# Tuning a nanobody against an actinomycete Aha1-like domain protein

Target sequence: MTETTYEVNISRYFDAAPELVYRAFTDPEQLAQWFGPLMFVVPIDTVDVDVRPGGHWKLTMVGKDNPEWRAPINATFTEVVENQLIVGYETAESIPGIEDGTQMSLSIEFIPEGDGTRLELRQGPFPEQMREMSELGWSQSFYKLDALLATPPQFRNTPVEDAS

Starting nanobody (VHH): QVQLQESGGGLVQAGGSLRLSCAASGSTSSIKEMDWDRQAPGKQRELVATITSDGATMYADSVKGRFTISRDNAKNTVYLQMNSLKPEDTAVYYCNAYSYRGRYFSERYWGQGTQVTVSS

Folding the sequences together gives this model.
Amino acid sequence: MTETTYEVNISRYFDAAPELVYRAFTDPEQLAQWFGPLMFVVPIDTVDVDVRPGGHWKLTMVGKDNPEWRAPINATFTEVVENQLIVGYETAESIPGIEDGTQMSLSIEFIPEGDGTRLELRQGPFPEQMREMSELGWSQSFYKLDALLATPPQFRNTPVEDAS
Amino acid sequence: QVQLQESGGGLVQAGGSLRLSCAASGSTSSIKEMDWDRQAPGKQRELVATITSDGATMYADSVKGRFTISRDNAKNTVYLQMNSLKPEDTAVYYCNAYSYRGRYFSERYWGQGTQVTVSS
């Protein structure tokens, strides 16, 4: 019996210009501040991003109350258009209902809308339960992203300083 | 293996208040998050508020400043205090609970829902 698969589709407005929203997905310091569901944090030393076709997007979500609960993400970019589009995939492993080796795609468009951005996200394939949980996870992550983007520009766009 | 029982719904005049309760029973030690969703007639189900086991909260924009989610760990109960109610808040409110297992999989439990009707 063939199991039906599903796709996550999210359309979300952010009150920030497309380049700012795009940077939040591509800047390791920003990713560590907002990415992940509410019960997860992302340690900065796990974030490694190489933004180009064939490059990688890596981080590890760690449970707030269980540091042994680690959920690594290791994605590969297939298409990158600066400030406009990110497309990539992960290869499925040990996911119930999905054959090992299945490429699970992620596409994010950053579309200007008024003074802000309409983010269009597509991700899949998933079994139904997994799709629902992925949608919930994105909703919670985007709640944190809203808070990050509401930070005054001098704090939100501060480059990694040479305190290094 | 987790049962959720909502209560506290009813009919209220616009501007009024209600407090919803969601009591969890059964194998509750693994629950990491609880939330309230709502579904109005003809509308998609939407998240209203979330509270985590460590007390972090999240609210839909439409209810910020009017609704407060809270928890009583001793009773395994989550509350939704709804103030300044509007007719647009009319919906069936559902309690959900989540236990996390691995990156992509959580067990989700939900109740039967409780009706909230706000008359204009």

The target is an Activator of Hsp90 ATPase homologue 1/2-like C-terminal domain-containing protein from Actinomycetes. Numbering runs sequentially along each chain, with no antibody scheme. All structures and binding effects here are computed, and none is measured.

The site includes a target helix running through Met130 to Tyr143, a loop from Pro37 to Phe40, another carrying Lys64 to Trp69, and strands bearing Ile73 and Glu90. The binder's CDR1 and CDR2 mainly meet the loops and one end of the helix, while CDR3 reaches along the helix and onto the strands. Each round modifies the parent, meaning the best design so far.

## CDR3 and its CDR2 neighbors

Round 1 is Tyr100His. Put simply, it is predicted to leave the binder sticking about as tightly as the parent. The CDR3 tyrosine rests against target Trp69, which the smaller histidine only grazes. Binder Glu33 also loses its packing on target Met39, and binder Tyr104 its hydrogen bond to target Glu90. These contacts seem to matter little in this pose, and the parent stays.

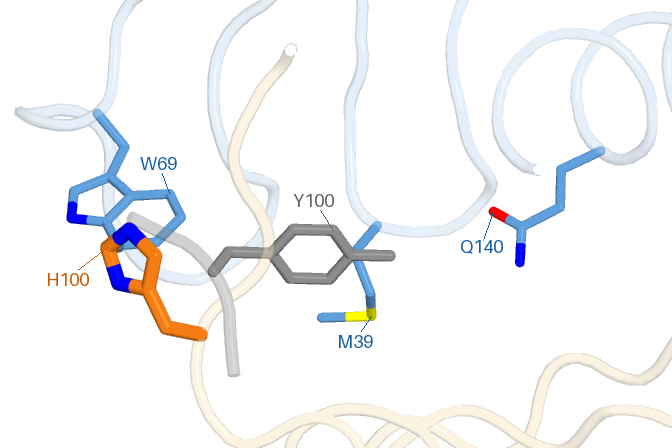
Tyr100His near target Met39, Trp69 and Gln140, with the old side chain gray, the new one orange and target residues blue. Here and below, any dashes link polar atoms that lie close in one sampled model; some don't hold up in repeat predictions, and the text doesn't count them.

Round 2 is Asp35Phe + Tyr59Met + Tyr100Arg, and predicted affinity drops steeply. In the parent, binder Asp35 and Tyr59 merely brush target Leu136 and Tyr143, and Tyr100 leans on target Trp69. The variant cannot be docked reliably, so there are no new contacts to read and no single change to blame.

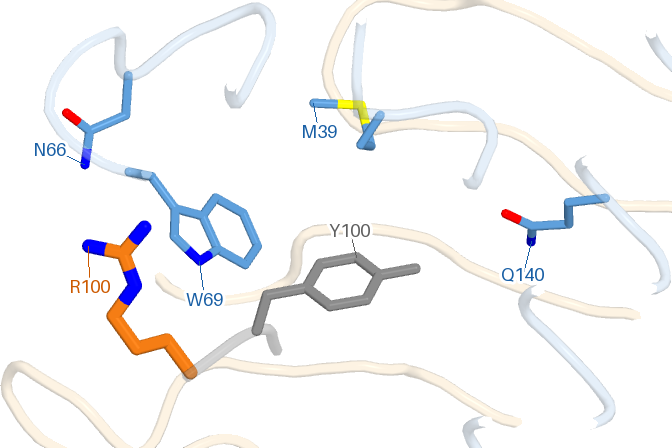
Tyr100Arg laid onto the parent's pose, with target Met39, Asn66, Trp69 and Gln140.

In round 3, the Ser53Pro + Tyr98Gln + Arg108Ser variant's computed affinity decreases. The CDR2 proline gains packing on target Met39. In CDR3, however, glutamine hardly reaches target Met133 and Leu136, which the tyrosine covers, and serine gives up the salt bridge to target Glu132. Binder Arg103 also loses a hydrogen bond to the backbone of target Pro72. Together, the losses probably outweigh the gain.

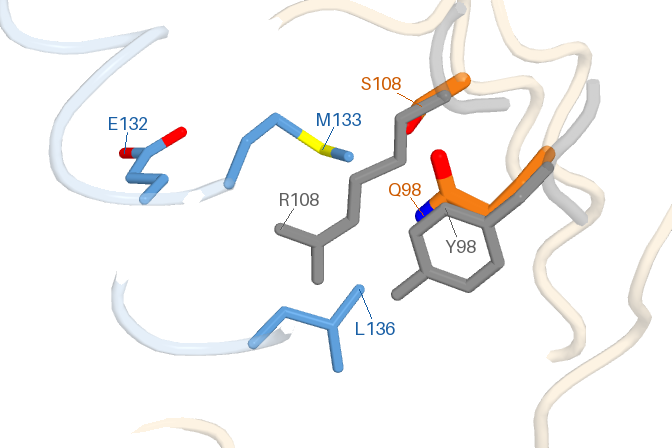
Tyr98Gln and Arg108Ser with target Glu132, Met133 and Leu136.

If Tyr98Asn is introduced, as in round 4, the predicted verdict is essentially no change. Asparagine leaves target Met133 and only skims Leu136, but binder Tyr100 now packs on that methionine, which may compensate. The same two side contacts disappear as in round 1. The parent keeps Tyr98, though the ring looks dispensable here.

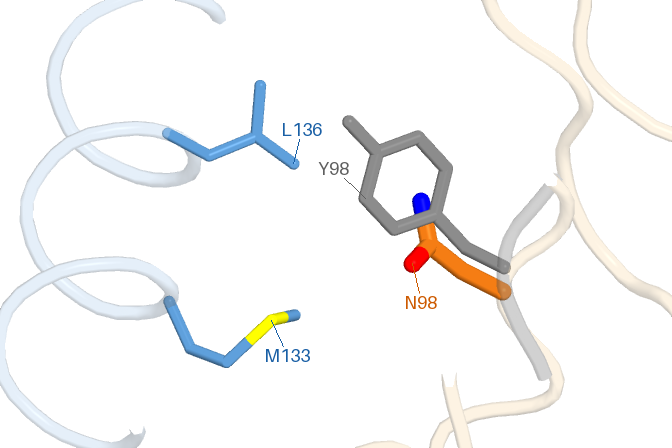
Tyr98Asn beside target Met133 and Leu136.

Round 5, Asp54Tyr + Met58Tyr + Tyr100Ile, makes the modelled binder stick far less tightly. It removes the CDR2 aspartate that pairs with target Lys64, the flexible methionine lying across target Leu38, Ser139, Gln140 and Tyr143, and the ring on target Trp69. No trustworthy pose emerges. Lost charge pairing and crowding are both plausible, but cannot be separated.

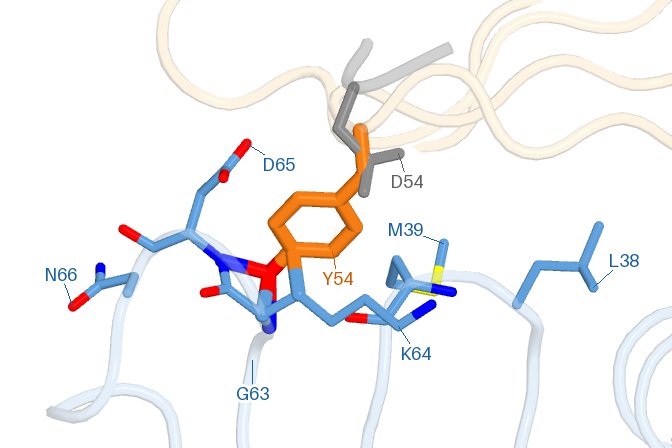
Asp54Tyr with target Leu38, Met39 and the Gly63 to Asn66 loop.

Where Tyr98Glu is made, in round 6, predicted affinity plunges, and the complex has no dependable placement. Since neutral asparagine is tolerated, losing the ring is an unlikely explanation. More probably, a negative charge is costly against nonpolar target Met133 and Leu136, with acidic target Glu132 close by.

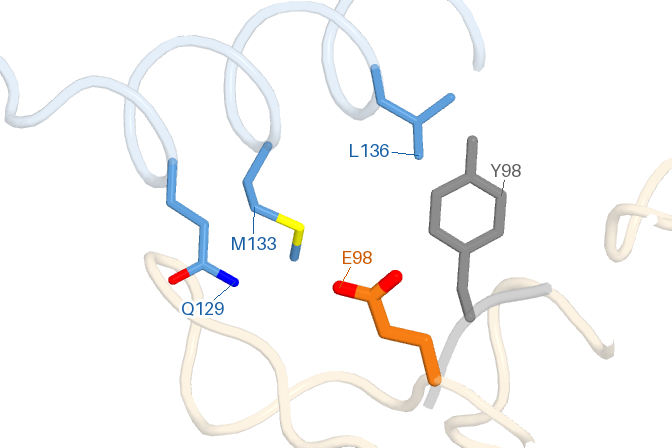
Tyr98Glu with target Gln129, Met133 and Leu136.

## The CDR3 tip and CDR1

In round 7, the Thr57Phe + Arg103His + Tyr104Phe variant's expected affinity decreases sharply. Binder position 57 only brushes target Tyr143 either way. In the parent, binder Arg103 lies on target Met61, Ala71 and Ile73, bonds to the Pro72 backbone and forms a salt bridge with Glu90. Binder Tyr104 hydrogen-bonds to that same glutamate from among target Ile95, Met104, Phe126 and Met130.

Neither replacement holds a lasting contact, although binder Tyr100 picks up target Phe40. Histidine is shorter and mostly neutral, and phenylalanine lacks the hydroxyl, so the pair may no longer anchor the loop tip.

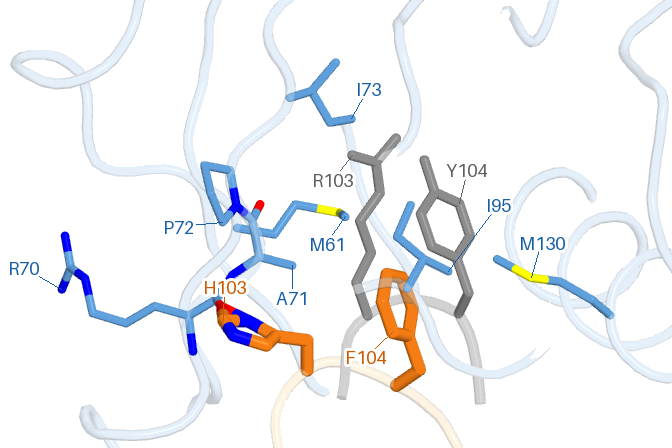
Arg103His and Tyr104Phe with target Met61, Arg70 to Ile73, Ile95 and Met130.

If Ser106Asn is introduced, in round 8, the computed verdict is little change, and the parent stands. Both small polar side chains sit at the fringe of target Met133. Binder Glu33 comes off target Met39 and binder Tyr104 off target Phe126, at no evident cost.

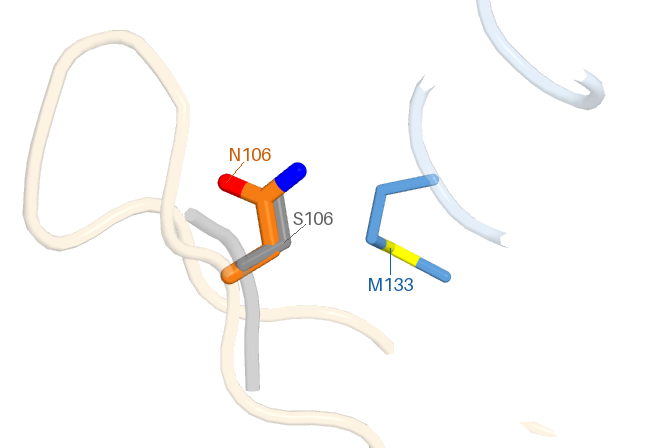
Ser106Asn next to target Met133.

Round 9, Lys32Leu, is predicted to make the binder stick less tightly. The CDR1 lysine forms a salt bridge with target Asp65. Leucine packs on target Met39 and Trp69 instead, and binder Tyr100 gains target Phe40. The extra nonpolar contact apparently cannot replace a charged group facing this polar loop.

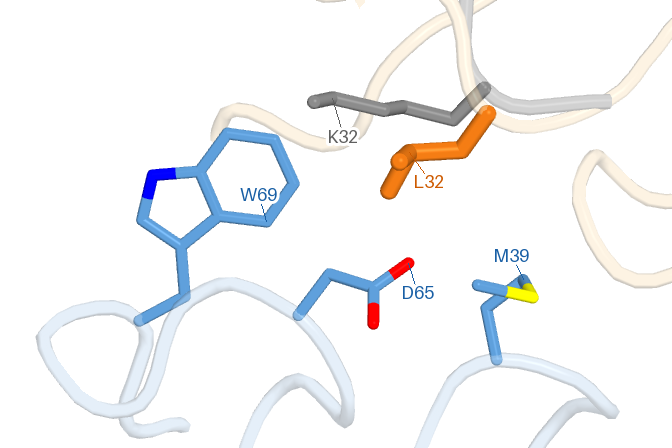
Lys32Leu with target Met39, Asp65 and Trp69.

Where Ser53Ala + Arg101Met + Tyr104Arg is made, in round 10, modelled affinity slips. Binder position 53 stays marginal, and position 101 loses its faint touch on target Trp69. The new Arg104 forms a salt bridge with target Glu90 but abandons the tyrosine's hydrophobic neighbors. Binder Glu33 and Arg103 also lose their contacts with target Met39 and Pro72, respectively. My guess is that satisfying the glutamate is insufficient without filling the greasy space beside it.

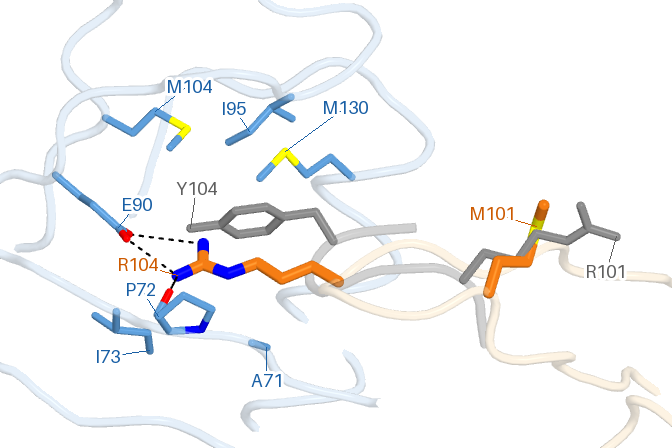
Tyr104Arg and Arg101Met with target Ala71 to Ile73, Glu90, Ile95, Met104 and Met130.

## Around target Leu38, Trp69 and Gln140

In round 11, the Thr28Val + Ala56Ile + Ser99Asn variant's predicted affinity increases, and it becomes the parent. Binder position 28 has no stable target contact before or after. In CDR2, Ala56 only grazes target Lys64, whereas the larger isoleucine packs on target Leu38, a natural hydrophobic pairing. In CDR3, Asn99 reaches target Trp69, which serine does not.

The surroundings shift too. Binder Tyr100 leaves target Trp69 and sits against target Pro37, Phe40 and Met133, hydrogen-bonding to the backbone of Met133 and Gly137. The binder's framework Arg45 pairs with target Glu132, its Thr57 backbone bonds to target Tyr143, and its Tyr98 bonds to target Gln140. Binder Arg103 and Tyr104 lose their hydrogen bonds to target Pro72 and Glu90. The credit belongs to the three changes jointly.

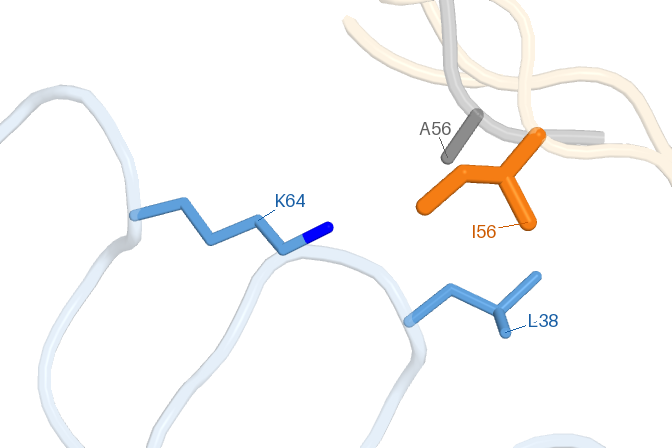
Ala56Ile with target Leu38 and Lys64.

If Glu33Leu is introduced, in round 12, the predicted verdict is impairment. The CDR1 glutamate packs on target Met39 and hydrogen-bonds to Gln140, while leucine cannot make that bond and scarcely meets the glutamine. Binder Tyr100 bonds to target Gln140 instead, dropping its bond to the Met133 backbone. Binder Arg103 regains target Pro72, but the new contacts of binder Arg45 and Asn99 vanish. Glutamate may help organize the whole neighborhood.

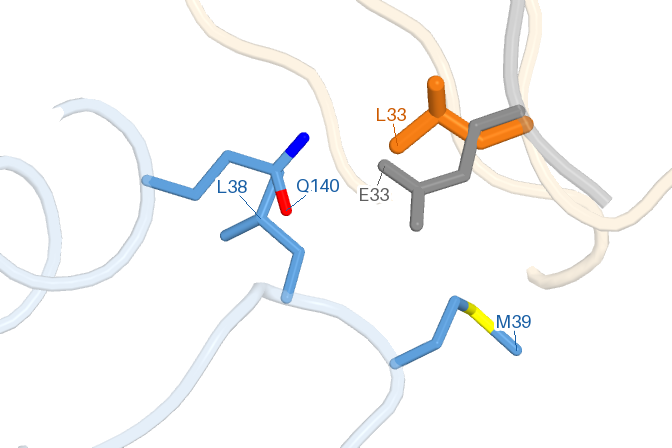
Glu33Leu with target Leu38, Met39 and Gln140.

Round 13, Asn99Phe, makes the modelled binder stick less tightly. A ring might be expected to stack on target Trp69, yet it finds no lasting contact where asparagine has one. Binder Tyr100 loses both hydrogen bonds to the target backbone, though binder Phe105 gains target Ile95. The added bulk probably disturbs how CDR3 sits.

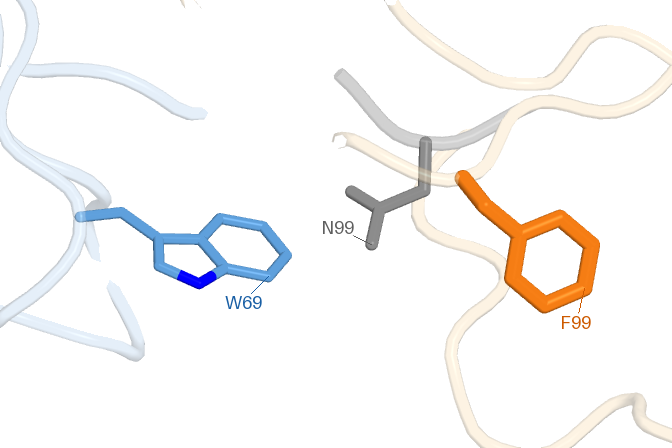
Asn99Phe near target Trp69.

## Between the helix and the Pro37 loop

Where Thr57Ser + Tyr100Glu + Ser106Gly is made, in round 14, computed affinity falls a long way. Binder positions 57 and 106 keep their backbone hydrogen bonds to target Tyr143 and Gln129, although glycine loses the packing on target Met133. Glu100 touches target Phe40 and Trp69 but gives up Pro37, Met133 and both backbone bonds. The salt bridges of binder Lys32 and Arg45 also go, along with binder Glu33's packing. A carboxylate in a nonpolar hollow is my main suspect, though it is not tested alone.

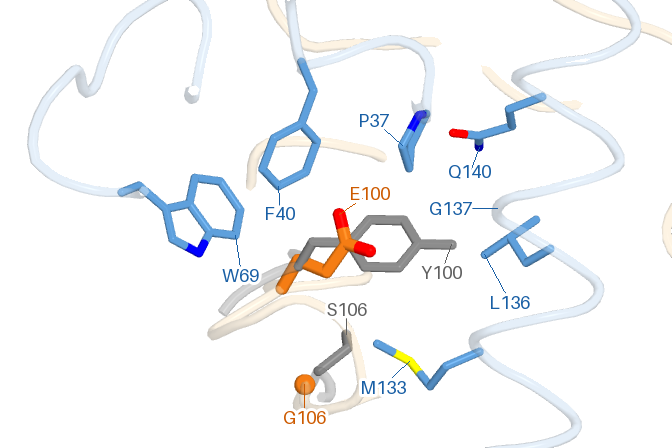
Tyr100Glu and Ser106Gly with target Pro37, Phe40, Trp69, Met133, Leu136, Gly137 and Gln140.

In round 15, the Tyr100Phe variant's predicted affinity increases, and it takes over as parent. Removing the hydroxyl sacrifices the hydrogen bonds to the target helix, but the ring keeps target Pro37, Phe40 and Met133 and now also packs on Leu136 and Gly137. Helix backbone groups already bond to one another, so a hydroxyl may earn little there, while a bare ring can nestle against the glycine. Binder Lys32 also trades its salt bridge with target Asp65 for a hydrogen bond to Asn66.

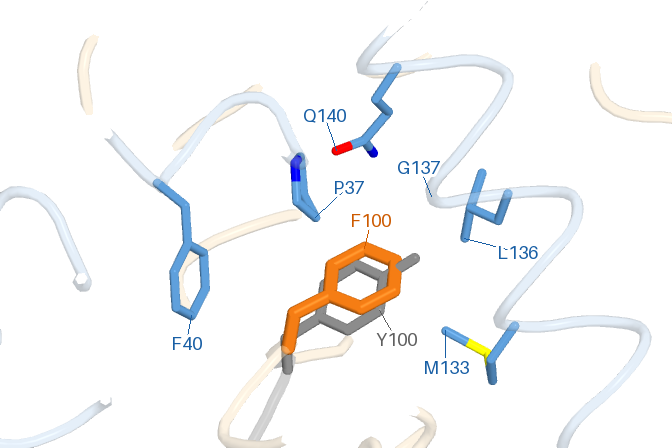
Tyr100Phe with target Pro37, Phe40, Met133, Leu136, Gly137 and Gln140.

If Ser30Gly + Ser53Arg + Ser106Arg is introduced, in round 16, the computed verdict is severe impairment. Gly30 loses a glancing contact with target Trp69, and Arg53 only skims target Met39 and Asp65. Arg106 keeps serine's packing on target Met133 and adds a bond to its backbone. Binder Lys32 switches back to target Asp65 and binder Arg103 gains target Met61, while binder Arg45 loses its salt bridge and Glu33 its packing. These contacts do not explain so large a drop.

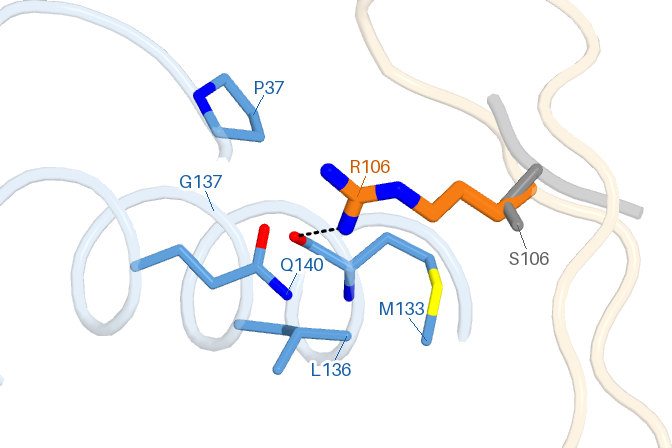
Ser106Arg with target Pro37, Met133, Leu136, Gly137 and Gln140.

Round 17, Phe100Leu, is predicted to make the binder stick less tightly. Leucine holds target Pro37 and Met133 but lets go of Phe40, Leu136 and Gly137. Binder Lys32 loses target Asn66 and Trp69, while the backbone of binder Ser106 bonds to target Gln129. Hydrophobicity alone seems insufficient, probably because it takes a broad, flat ring to span this hollow.

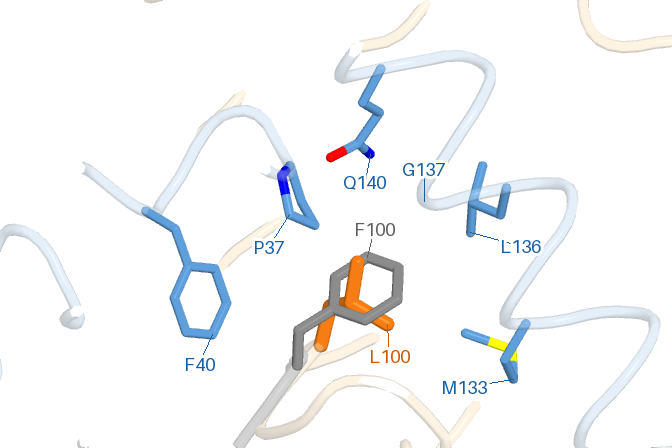
Phe100Leu with target Pro37, Phe40, Met133, Leu136, Gly137 and Gln140.

## The whole interface

The best design comes from round 15 and carries Thr28Val + Ala56Ile + Ser99Asn + Tyr100Phe. It is predicted to bind far better than the starting nanobody, with a confidently modelled interface.

Final sequence: QVQLQESGGGLVQAGGSLRLSCAASGSVSSIKEMDWDRQAPGKQRELVATITSDGITMYADSVKGRFTISRDNAKNTVYLQMNSLKPEDTAVYYCNAYNFRGRYFSERYWGQGTQVTVSS

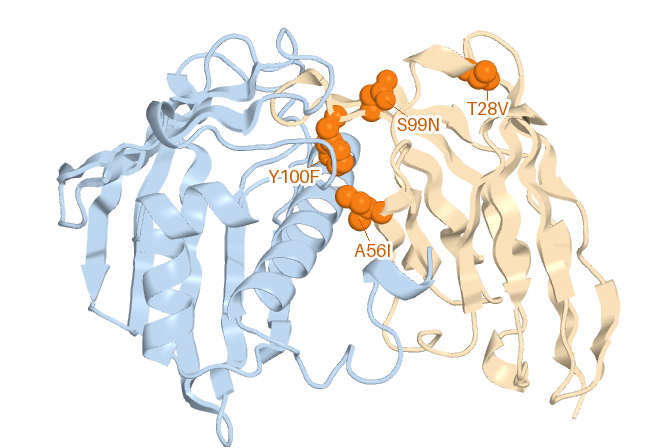
The final complex, with the target pale blue, the binder pale orange and side chains that differ from the start as orange spheres.

What does this target want? The predictions favor phenylalanine at binder position 100, filling the space between target Pro37, Phe40 and the helix, over either tyrosine or leucine. Beside it they favor Asn99 over a bulky ring against target Trp69, and a neutral residue at binder position 98, over target Met133 and Leu136. In CDR1, they favor keeping Lys32 facing target Asp65 and Asn66, and Glu33 bonded to target Gln140.

With less certainty, because the changes come in groups, they favor hydrophobic Ile56 on target Leu38, Asp54 paired with target Lys64, and Met58 along the helix. The same goes for Arg103 and Tyr104 at the CDR3 tip, which combine polar bonds to target Glu90 with nonpolar packing around it.

The changes they disfavor are glutamate against the helix's nonpolar face, leucine in place of the charged CDR1 residues, and extra bulk at binder position 99.